A tryptophan in a loop near the C-terminus of FliW, a flagellar assembly factor from Paenibacillus, marks the aromatic-rich site where the starting nanobody sits.

Target sequence: MNRSEIISFSKGLPGFEELKQYVLEEHNEVFSYLKSTEREEVSFVVVDPFPFFPEYEFQASEEALEEIEFVDGENLEIKCIVTLHSNVQKTTANLLAPLIINANKKQGKQIVLHDNGYTAKHLLWPNVIHTEGGDR

Starting nanobody: EVQLVESGGGLVQPGGSLRLSCVGSGRTFDIVLMGWYRQAPGQEPEFLARILLFGSTKYADSVKGRFTISRDLAKSTVYLQMDYLKPEDTAVYYCNAFSLLSFTDAWGQGTQVTVSS

Here is the predicted structure of the unmutated complex.
Amino acid sequence: MNRSEIISFSKGLPGFEELKQYVLEEHNEVFSYLKSTEREEVSFVVVDPFPFFPEYEFQASEEALEEIEFVDGENLEIKCIVTLHSNVQKTTANLLAPLIINANKKQGKQIVLHDNGYTAKHLLWPNVIHTEGGDR
Amino acid sequence: EVQLVESGGGLVQPGGSLRLSCVGSGRTFDIVLMGWYRQAPGQEPEFLARILLFGSTKYADSVKGRFTISRDLAKSTVYLQMDYLKPEDTAVYYCNAFSLLSFTDAWGQGTQVTVSS
């Protein structure tokens, strides 16, 4: 089930603009590693947001879609960078700045949303009221 | 260091039902996803179902409506209820758990399900 693909980010990621090529290692259909091929210490855990946030939606601008060479009929994948926490139930996803990936062309871009109410730190499990406040 | 143990496999007639169980032990605190796969001889492994921490589920099209994944968080146990079994469901069934902080999978040893006419 593990799949690896090289994805080009022609403008890089914010903060890492010089790094253009990443391996997307799909560990399962929900979680993946996005690992720079150019600088080994740069990597991100990313998540498919929709199993956690079924109402998540946005429109990518025409400019963003052109940058990843997207055309109707191709697969557009959405991934969000995850911030891990030692208490796993406090792990967050960045819904404000998703990665859009043209799966057919292997091209990706991180975009920044606005006017949507999303933040950079959405809990993956927002209904975990009983989080083990003492167990970590 | 997570160990998974499946049970509940066996021989069943077409149209019958089985319930598989998978019990996790060891370092289970960061398991955020558990699932079921199967592999028939000479075939690639096939995804069947997975369940996220706190309940979101997904099913392969081949088993939607016939198989149901569920779990007991307190027991670190995941179940696969299999109904309306067909000969094509004959396979070894594997439980999987994904640990987010270590970014690793654990797999059970597999349990044989045989559906014979």

Every structure and binding change here is a computational prediction, and none has been observed in an experiment. Residues are numbered sequentially along each chain, not by an antibody scheme.

## Step 1: Positions 29 and 34

With serine in place of both Phe29 and Met34 in the binder's CDR1, predicted binding rises. Phe29 only grazes target Ser86 and Val88, and the serine grazes just Val88. Position 34 has no lasting target contact in either form, and binder Asp30 stops packing against Val88. These contacts do not explain the gain, and neither substitution can be credited alone. The variant becomes the incumbent, the best design so far and the base for what follows.

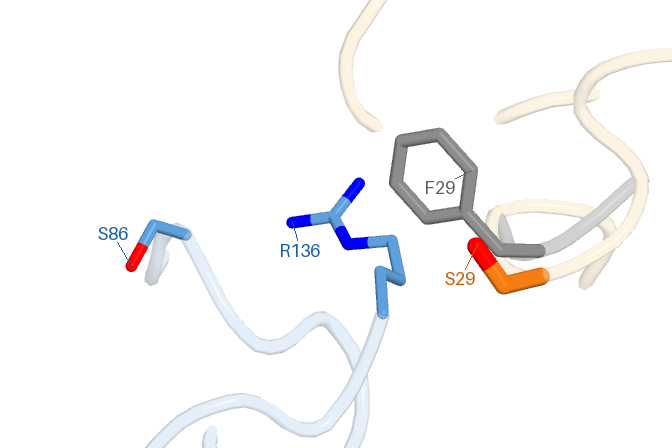
Serine (new, orange) replaces binder Phe29 (old, gray) near target Ser86 and Arg136 (blue). Here and below, any dashes link polar atoms that lie close in one sampled model; the description keeps to bonds found in a majority of the models.

## Step 2: Positions 52 and 58

Tyrosine in place of Leu52, with asparagine in place of Lys58, appears highly detrimental to modelled binding. In CDR2, the tyrosine keeps leucine's contact with target Phe52 and adds Val30 and Pro51, but the short, neutral asparagine gives up the salt bridge to target Glu29. Binder Leu53 also loses its backbone hydrogen bond to target Trp125. The lost charge pair may outweigh the added packing, and the incumbent stays.

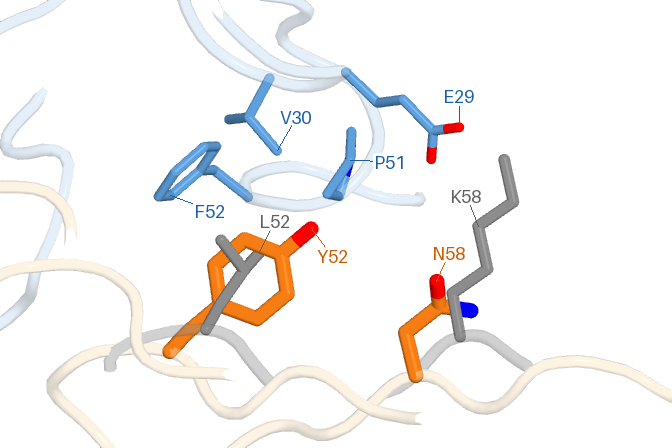
Tyrosine replaces binder Leu52 and asparagine replaces Lys58, beside target Glu29, Val30, Pro51 and Phe52.

## Step 3: Position 98

The variant with valine in place of Phe98 is predicted to engage the target far less strongly than the incumbent. This CDR3 ring rests against target His27 and Phe31, which a short, branched side chain probably cannot reach. The variant yields no reliable bound structure in which to check this, and it is dropped.

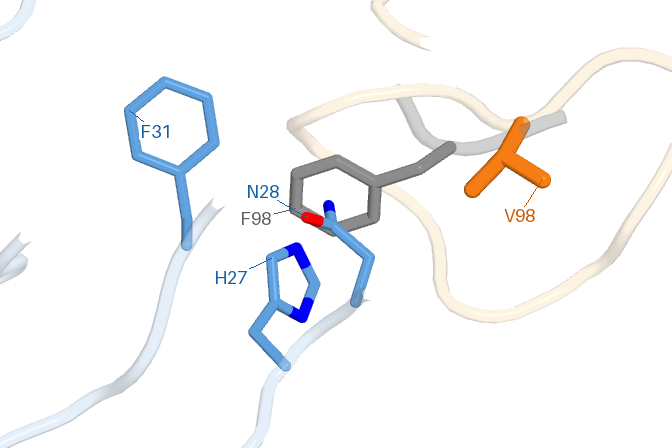
Valine replaces binder Phe98 near target His27, Asn28 and Phe31.

## Step 4: Position 100

The computed effect of phenylalanine in place of Leu100 is strongly detrimental. The CDR3 leucine nestles among target Phe31, Leu84, Val88 and Thr91, and the ring keeps all but Val88. Contacts shift in CDR2 as well, where Leu53 loses its hydrogen bond to target Trp125, suggesting that the rigid ring changes how the whole binder sits. Leucine stays.

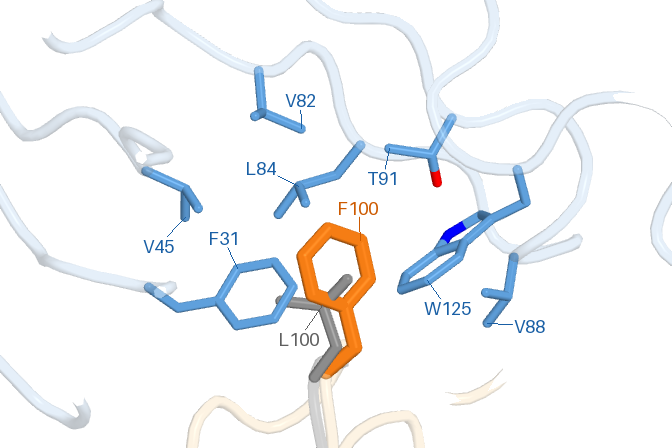
Phenylalanine replaces binder Leu100 among target Phe31, Leu84, Val88, Thr91 and Trp125.

## Step 5: Positions 30 and 100

With asparagine in place of Asp30 and methionine in place of Leu100, predicted binding falls sharply. Position 30 in CDR1 gives up only a faint touch on target Val88. Methionine trades target Val88 for Trp125, and binder Leu53 again loses its hydrogen bond. A flexible, unbranched chain may fill this hydrophobic patch less well than leucine, though the asparagine could share the blame. Neither is kept.

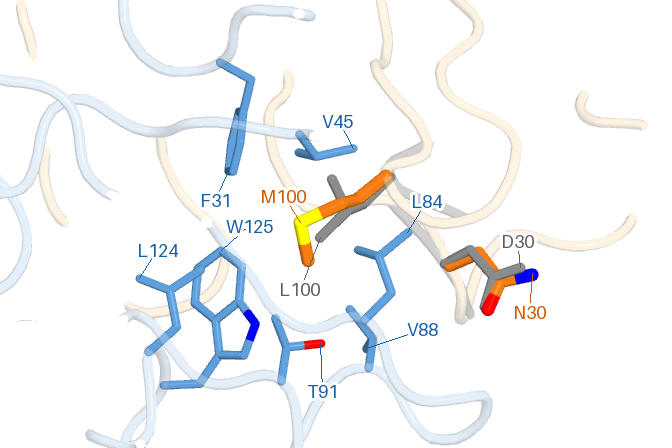
Methionine replaces binder Leu100 and asparagine replaces Asp30, shown with target Phe31, Leu84, Val88 and Trp125.

## Step 6: Positions 53 and 98

Phenylalanine in place of Leu53, with leucine in place of Phe98, appears very damaging to predicted binding. Leu53 lies against target Trp125, and Phe98 against target His27 and Phe31, so two parts of the interface change at once. The variant cannot be placed with confidence, leaving its new contacts unknown. The incumbent stands.

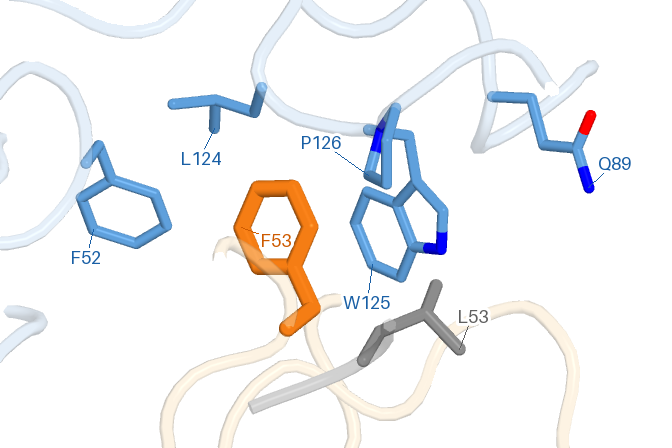
Phenylalanine replaces binder Leu53 near target Phe52, Trp125 and Pro126.

## Step 7: Positions 98 and 103

The variant with leucine in place of Phe98 and glutamate in place of Phe103 is expected to bind far more weakly than the incumbent. In CDR3, Phe103 spans target His27, Phe31, Ser32, Tyr33 and Val45. No dependable complex emerges, but removing two rings and bringing a charge to a largely nonpolar surface is plausibly costly. Both phenylalanines remain.

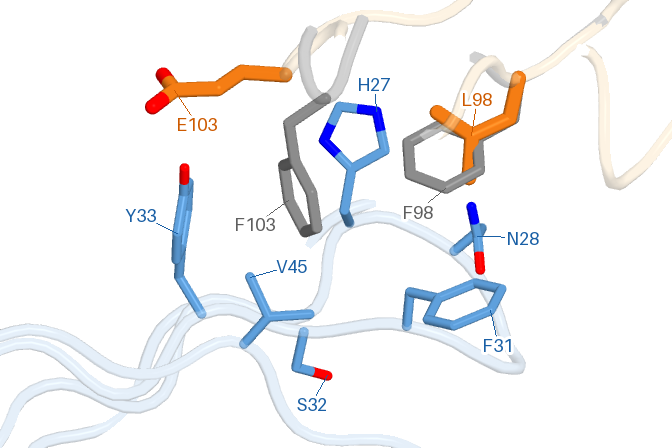
Glutamate in place of binder Phe103 and leucine in place of Phe98 are overlaid on the earlier design's pose, beside target His27, Phe31, Tyr33 and Val45.

## Step 8: Position 98

The modelled effect of arginine in place of Phe98 is severely detrimental. Arginine has the length that valine lacks, but its charged tip is probably a poor substitute for a ring against target His27 and Phe31. Its bound arrangement is uncertain, and it is discarded.

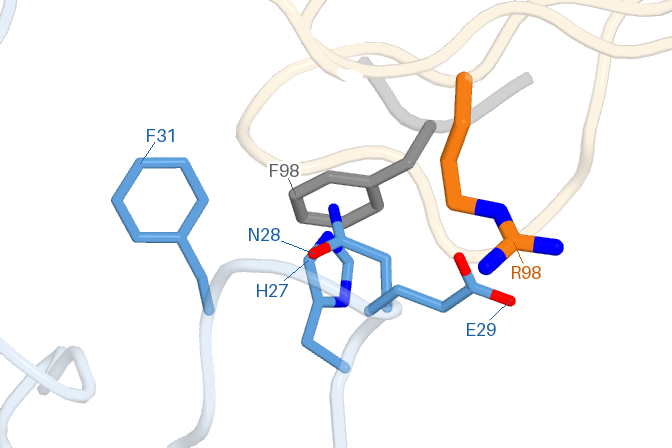
Arginine replaces binder Phe98 near target His27, Glu29 and Phe31.

## Step 9: Position 54

With histidine in place of Phe54, predicted binding rises. The CDR2 phenylalanine leans on target Gln89, Trp125 and Val128. Histidine keeps Trp125, meets target Phe52 and hydrogen-bonds to the backbone of target Pro51. A ring that can both pack and hydrogen-bond seems to suit this loop. Binder Leu53 loses its hydrogen bond here too, so that loss alone is unlikely to explain the earlier setbacks. His54 joins the incumbent.

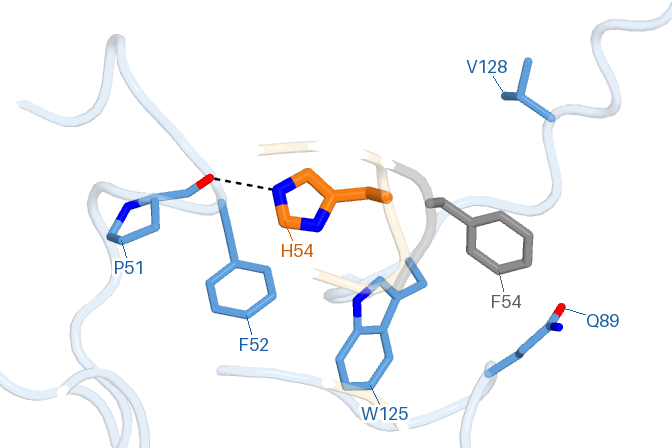
Histidine replaces binder Phe54 among target Pro51, Phe52, Gln89, Trp125 and Val128.

## Step 10: Positions 58 and 103

Tyrosine in place of Lys58, with methionine in place of Phe103, appears highly detrimental to computed binding. Tyrosine forfeits the salt bridge to target Glu29 and finds no stable partner. Methionine holds target His27, Tyr33 and Val45 but misses Phe31 and Ser32. Either loss could matter, and the pair is dropped.

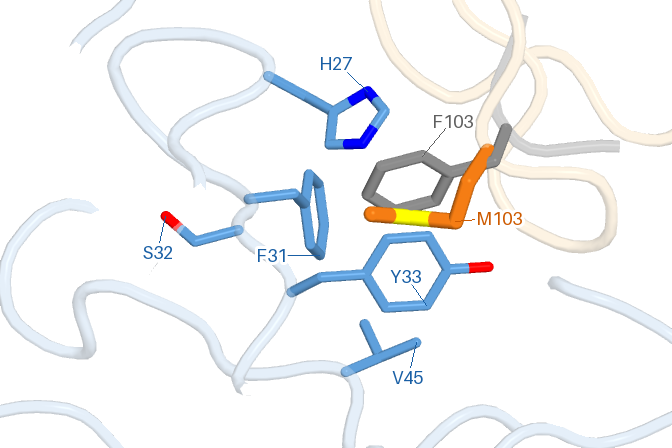
Methionine replaces binder Phe103 beside target His27, Phe31, Ser32, Tyr33 and Val45.

## Step 11: Position 98

The variant with only leucine in place of Phe98 is predicted to engage the target much less strongly than the incumbent. Leucine reaches target Phe31 but not His27, and binder Lys58 still touches target Glu29 but no longer forms the salt bridge. Hydrophobicity alone seems insufficient where a flat ring can meet both target rings. Phe98 stays.

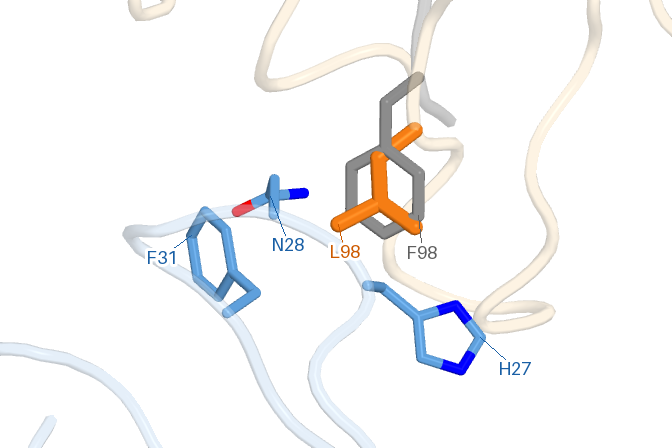
Leucine replaces binder Phe98 near target His27, Asn28 and Phe31.

## Step 12: Positions 53 and 103

The predicted effect of glycine in place of Leu53, with methionine in place of Phe103, is detrimental. Lacking a side chain, glycine hardly reaches target Trp125. Methionine again misses target Phe31 and Ser32, and a new backbone hydrogen bond to target His27 apparently fails to offset the lost packing. The drop is smaller than in step 10, hinting that the substitution at Lys58 carries its own cost there. The incumbent is unchanged.

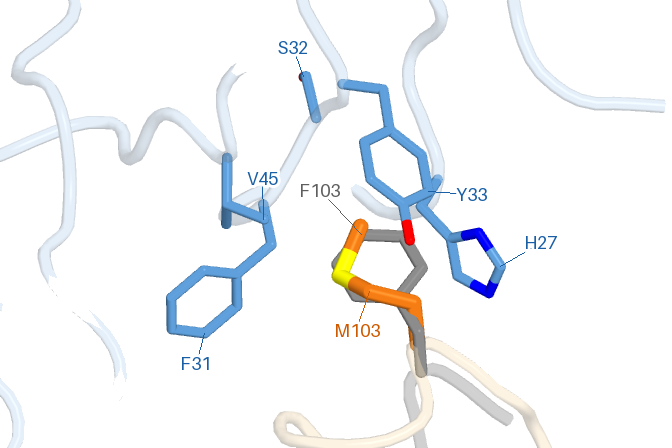
Methionine stands in for binder Phe103, with target His27, Phe31, Tyr33 and Val45 around it.

## Step 13: Position 34

With threonine in place of Ser34, modelled binding stays about level. Neither residue makes a persistent contact with the target, so the extra methyl group presumably has little to act on. The incumbent keeps serine.

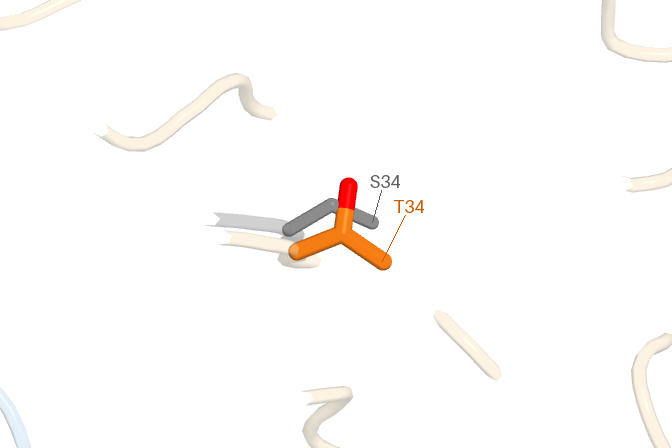
Threonine replaces binder Ser34, with no target residue near enough to draw.

## Step 14: Positions 56 and 98

Tryptophan in place of Ser56, with isoleucine in place of Phe98, appears very harmful to predicted binding. Ser56 in CDR2 only brushes target Pro51, and the variant gives no trustworthy structure to show where tryptophan would go. Losing the ring against target His27 and Phe31 could be enough, judging by the single substitutions at Phe98. Both changes are set aside.

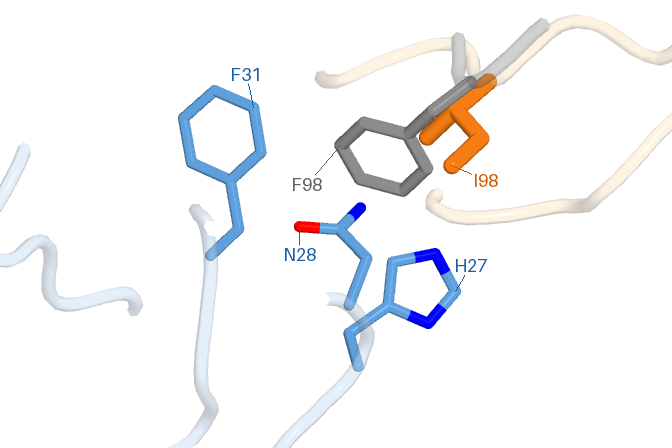
Isoleucine replaces binder Phe98 near target His27, Asn28 and Phe31.

## Step 15: Positions 100 and 101

The variant with proline in place of Leu100 and phenylalanine in place of Leu101 is computed to bind far less strongly than the incumbent. Proline retains target Leu84 but loses Phe31, Val88 and Trp125, and it may also distort CDR3. Phenylalanine adds target His85 to the contacts of Leu101 with Leu84, Ser86 and Val88, seemingly too little to compensate. Both leucines stay.

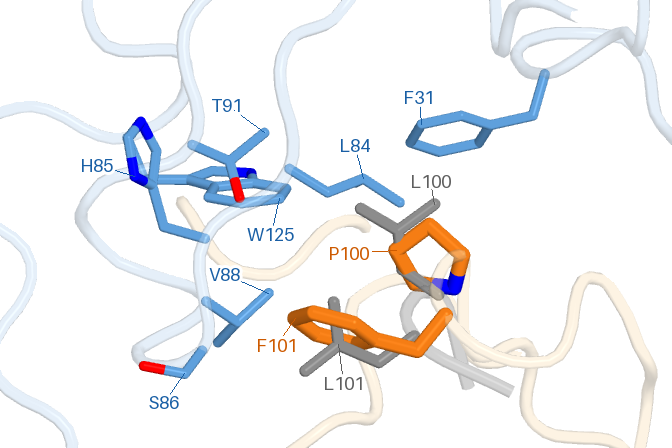
Proline and phenylalanine replace binder Leu100 and Leu101 near target Phe31, Leu84, His85, Val88 and Trp125.

## Step 16: Positions 53 and 56

The predicted effect of valine in place of Leu53, with asparagine in place of Ser56, is favorable. Valine keeps target Trp125 and adds Pro126. Asparagine, longer than serine, packs against target Pro51 and hydrogen-bonds to its backbone.

Nearby, binder Val32 gains target Phe52 and binder Leu52 gains Pro51, while binder Val32 and Leu100 leave target Val88 and His54 leaves Trp125. The binder seems to settle toward the Pro51 loop, though the two substitutions' shares cannot be separated. Both enter the incumbent.

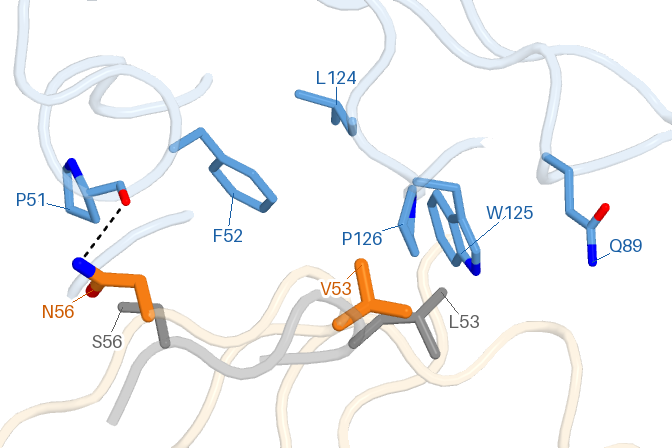
Valine replaces binder Leu53 and asparagine replaces Ser56, beside target Pro51, Phe52, Trp125 and Pro126.

## Step 17: Positions 54 and 100

With leucine in place of His54 and tryptophan in place of Leu100, expected binding falls steeply. Leucine's side chain cannot supply the hydrogen bond that His54 now makes to the backbone of target Phe52. Tryptophan may be too bulky for the space between target Phe31, Leu84 and Trp125. With no credible bound model, both explanations remain tentative. The incumbent holds.

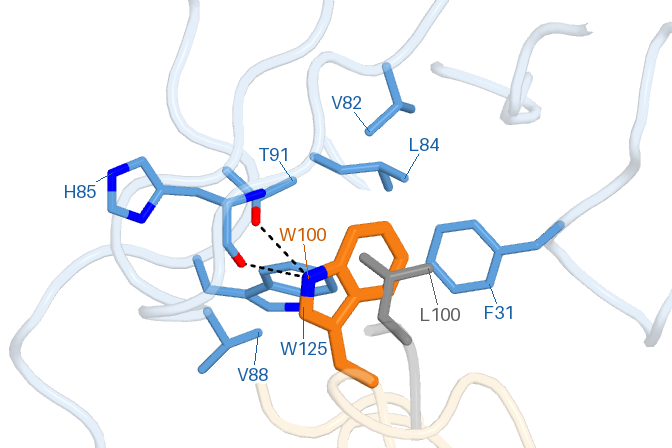
Tryptophan replaces binder Leu100 among target Phe31, Leu84, Val88 and Trp125.

## The final design

The best design is the one from step 16, predicted to bind far better than the start. It carries forward Ser29, Ser34, Val53, His54 and Asn56.

Final nanobody: EVQLVESGGGLVQPGGSLRLSCVGSGRTSDIVLSGWYRQAPGQEPEFLARILVHGNTKYADSVKGRFTISRDLAKSTVYLQMDYLKPEDTAVYYCNAFSLLSFTDAWGQGTQVTVSS

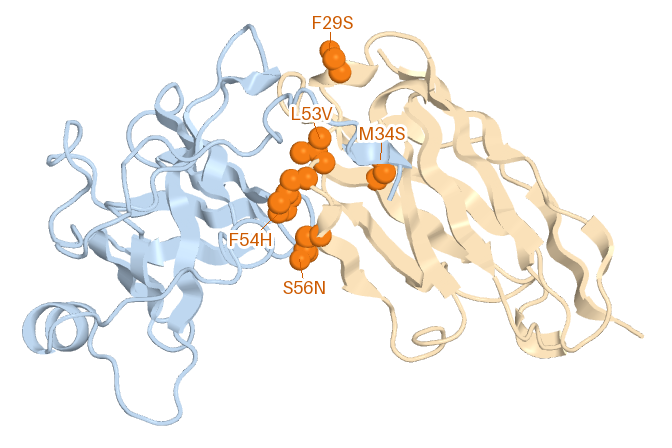
The final complex shows the target in pale blue and the binder in pale orange, with side chains that differ from the start as orange spheres.

## What FliW wants from a binder

The predictions favor a hydrophobic CDR3 gathered around target Phe31. The clearest preferences are phenylalanine at binder position 98, touching target His27 and Phe31, and leucine at 100, between target Phe31, Leu84 and Trp125. They also appear to favor a ring at 103 and lysine at 58, which joins binder Arg50 in pairing with target Glu29, although neither position is varied alone.

In CDR2, they favor a compact hydrophobic residue at 53 against target Trp125 and Pro126, with polar side chains at 54 and 56 that can hydrogen-bond to the backbone of target Pro51 and Phe52. Serines at binder positions 29 and 34 are favored as a pair, for no evident interface reason. The changes to avoid are aliphatic or charged replacements for Phe98, a bulkier or differently shaped residue at 100, and probably any loss of the Phe103 ring or the Lys58 charge.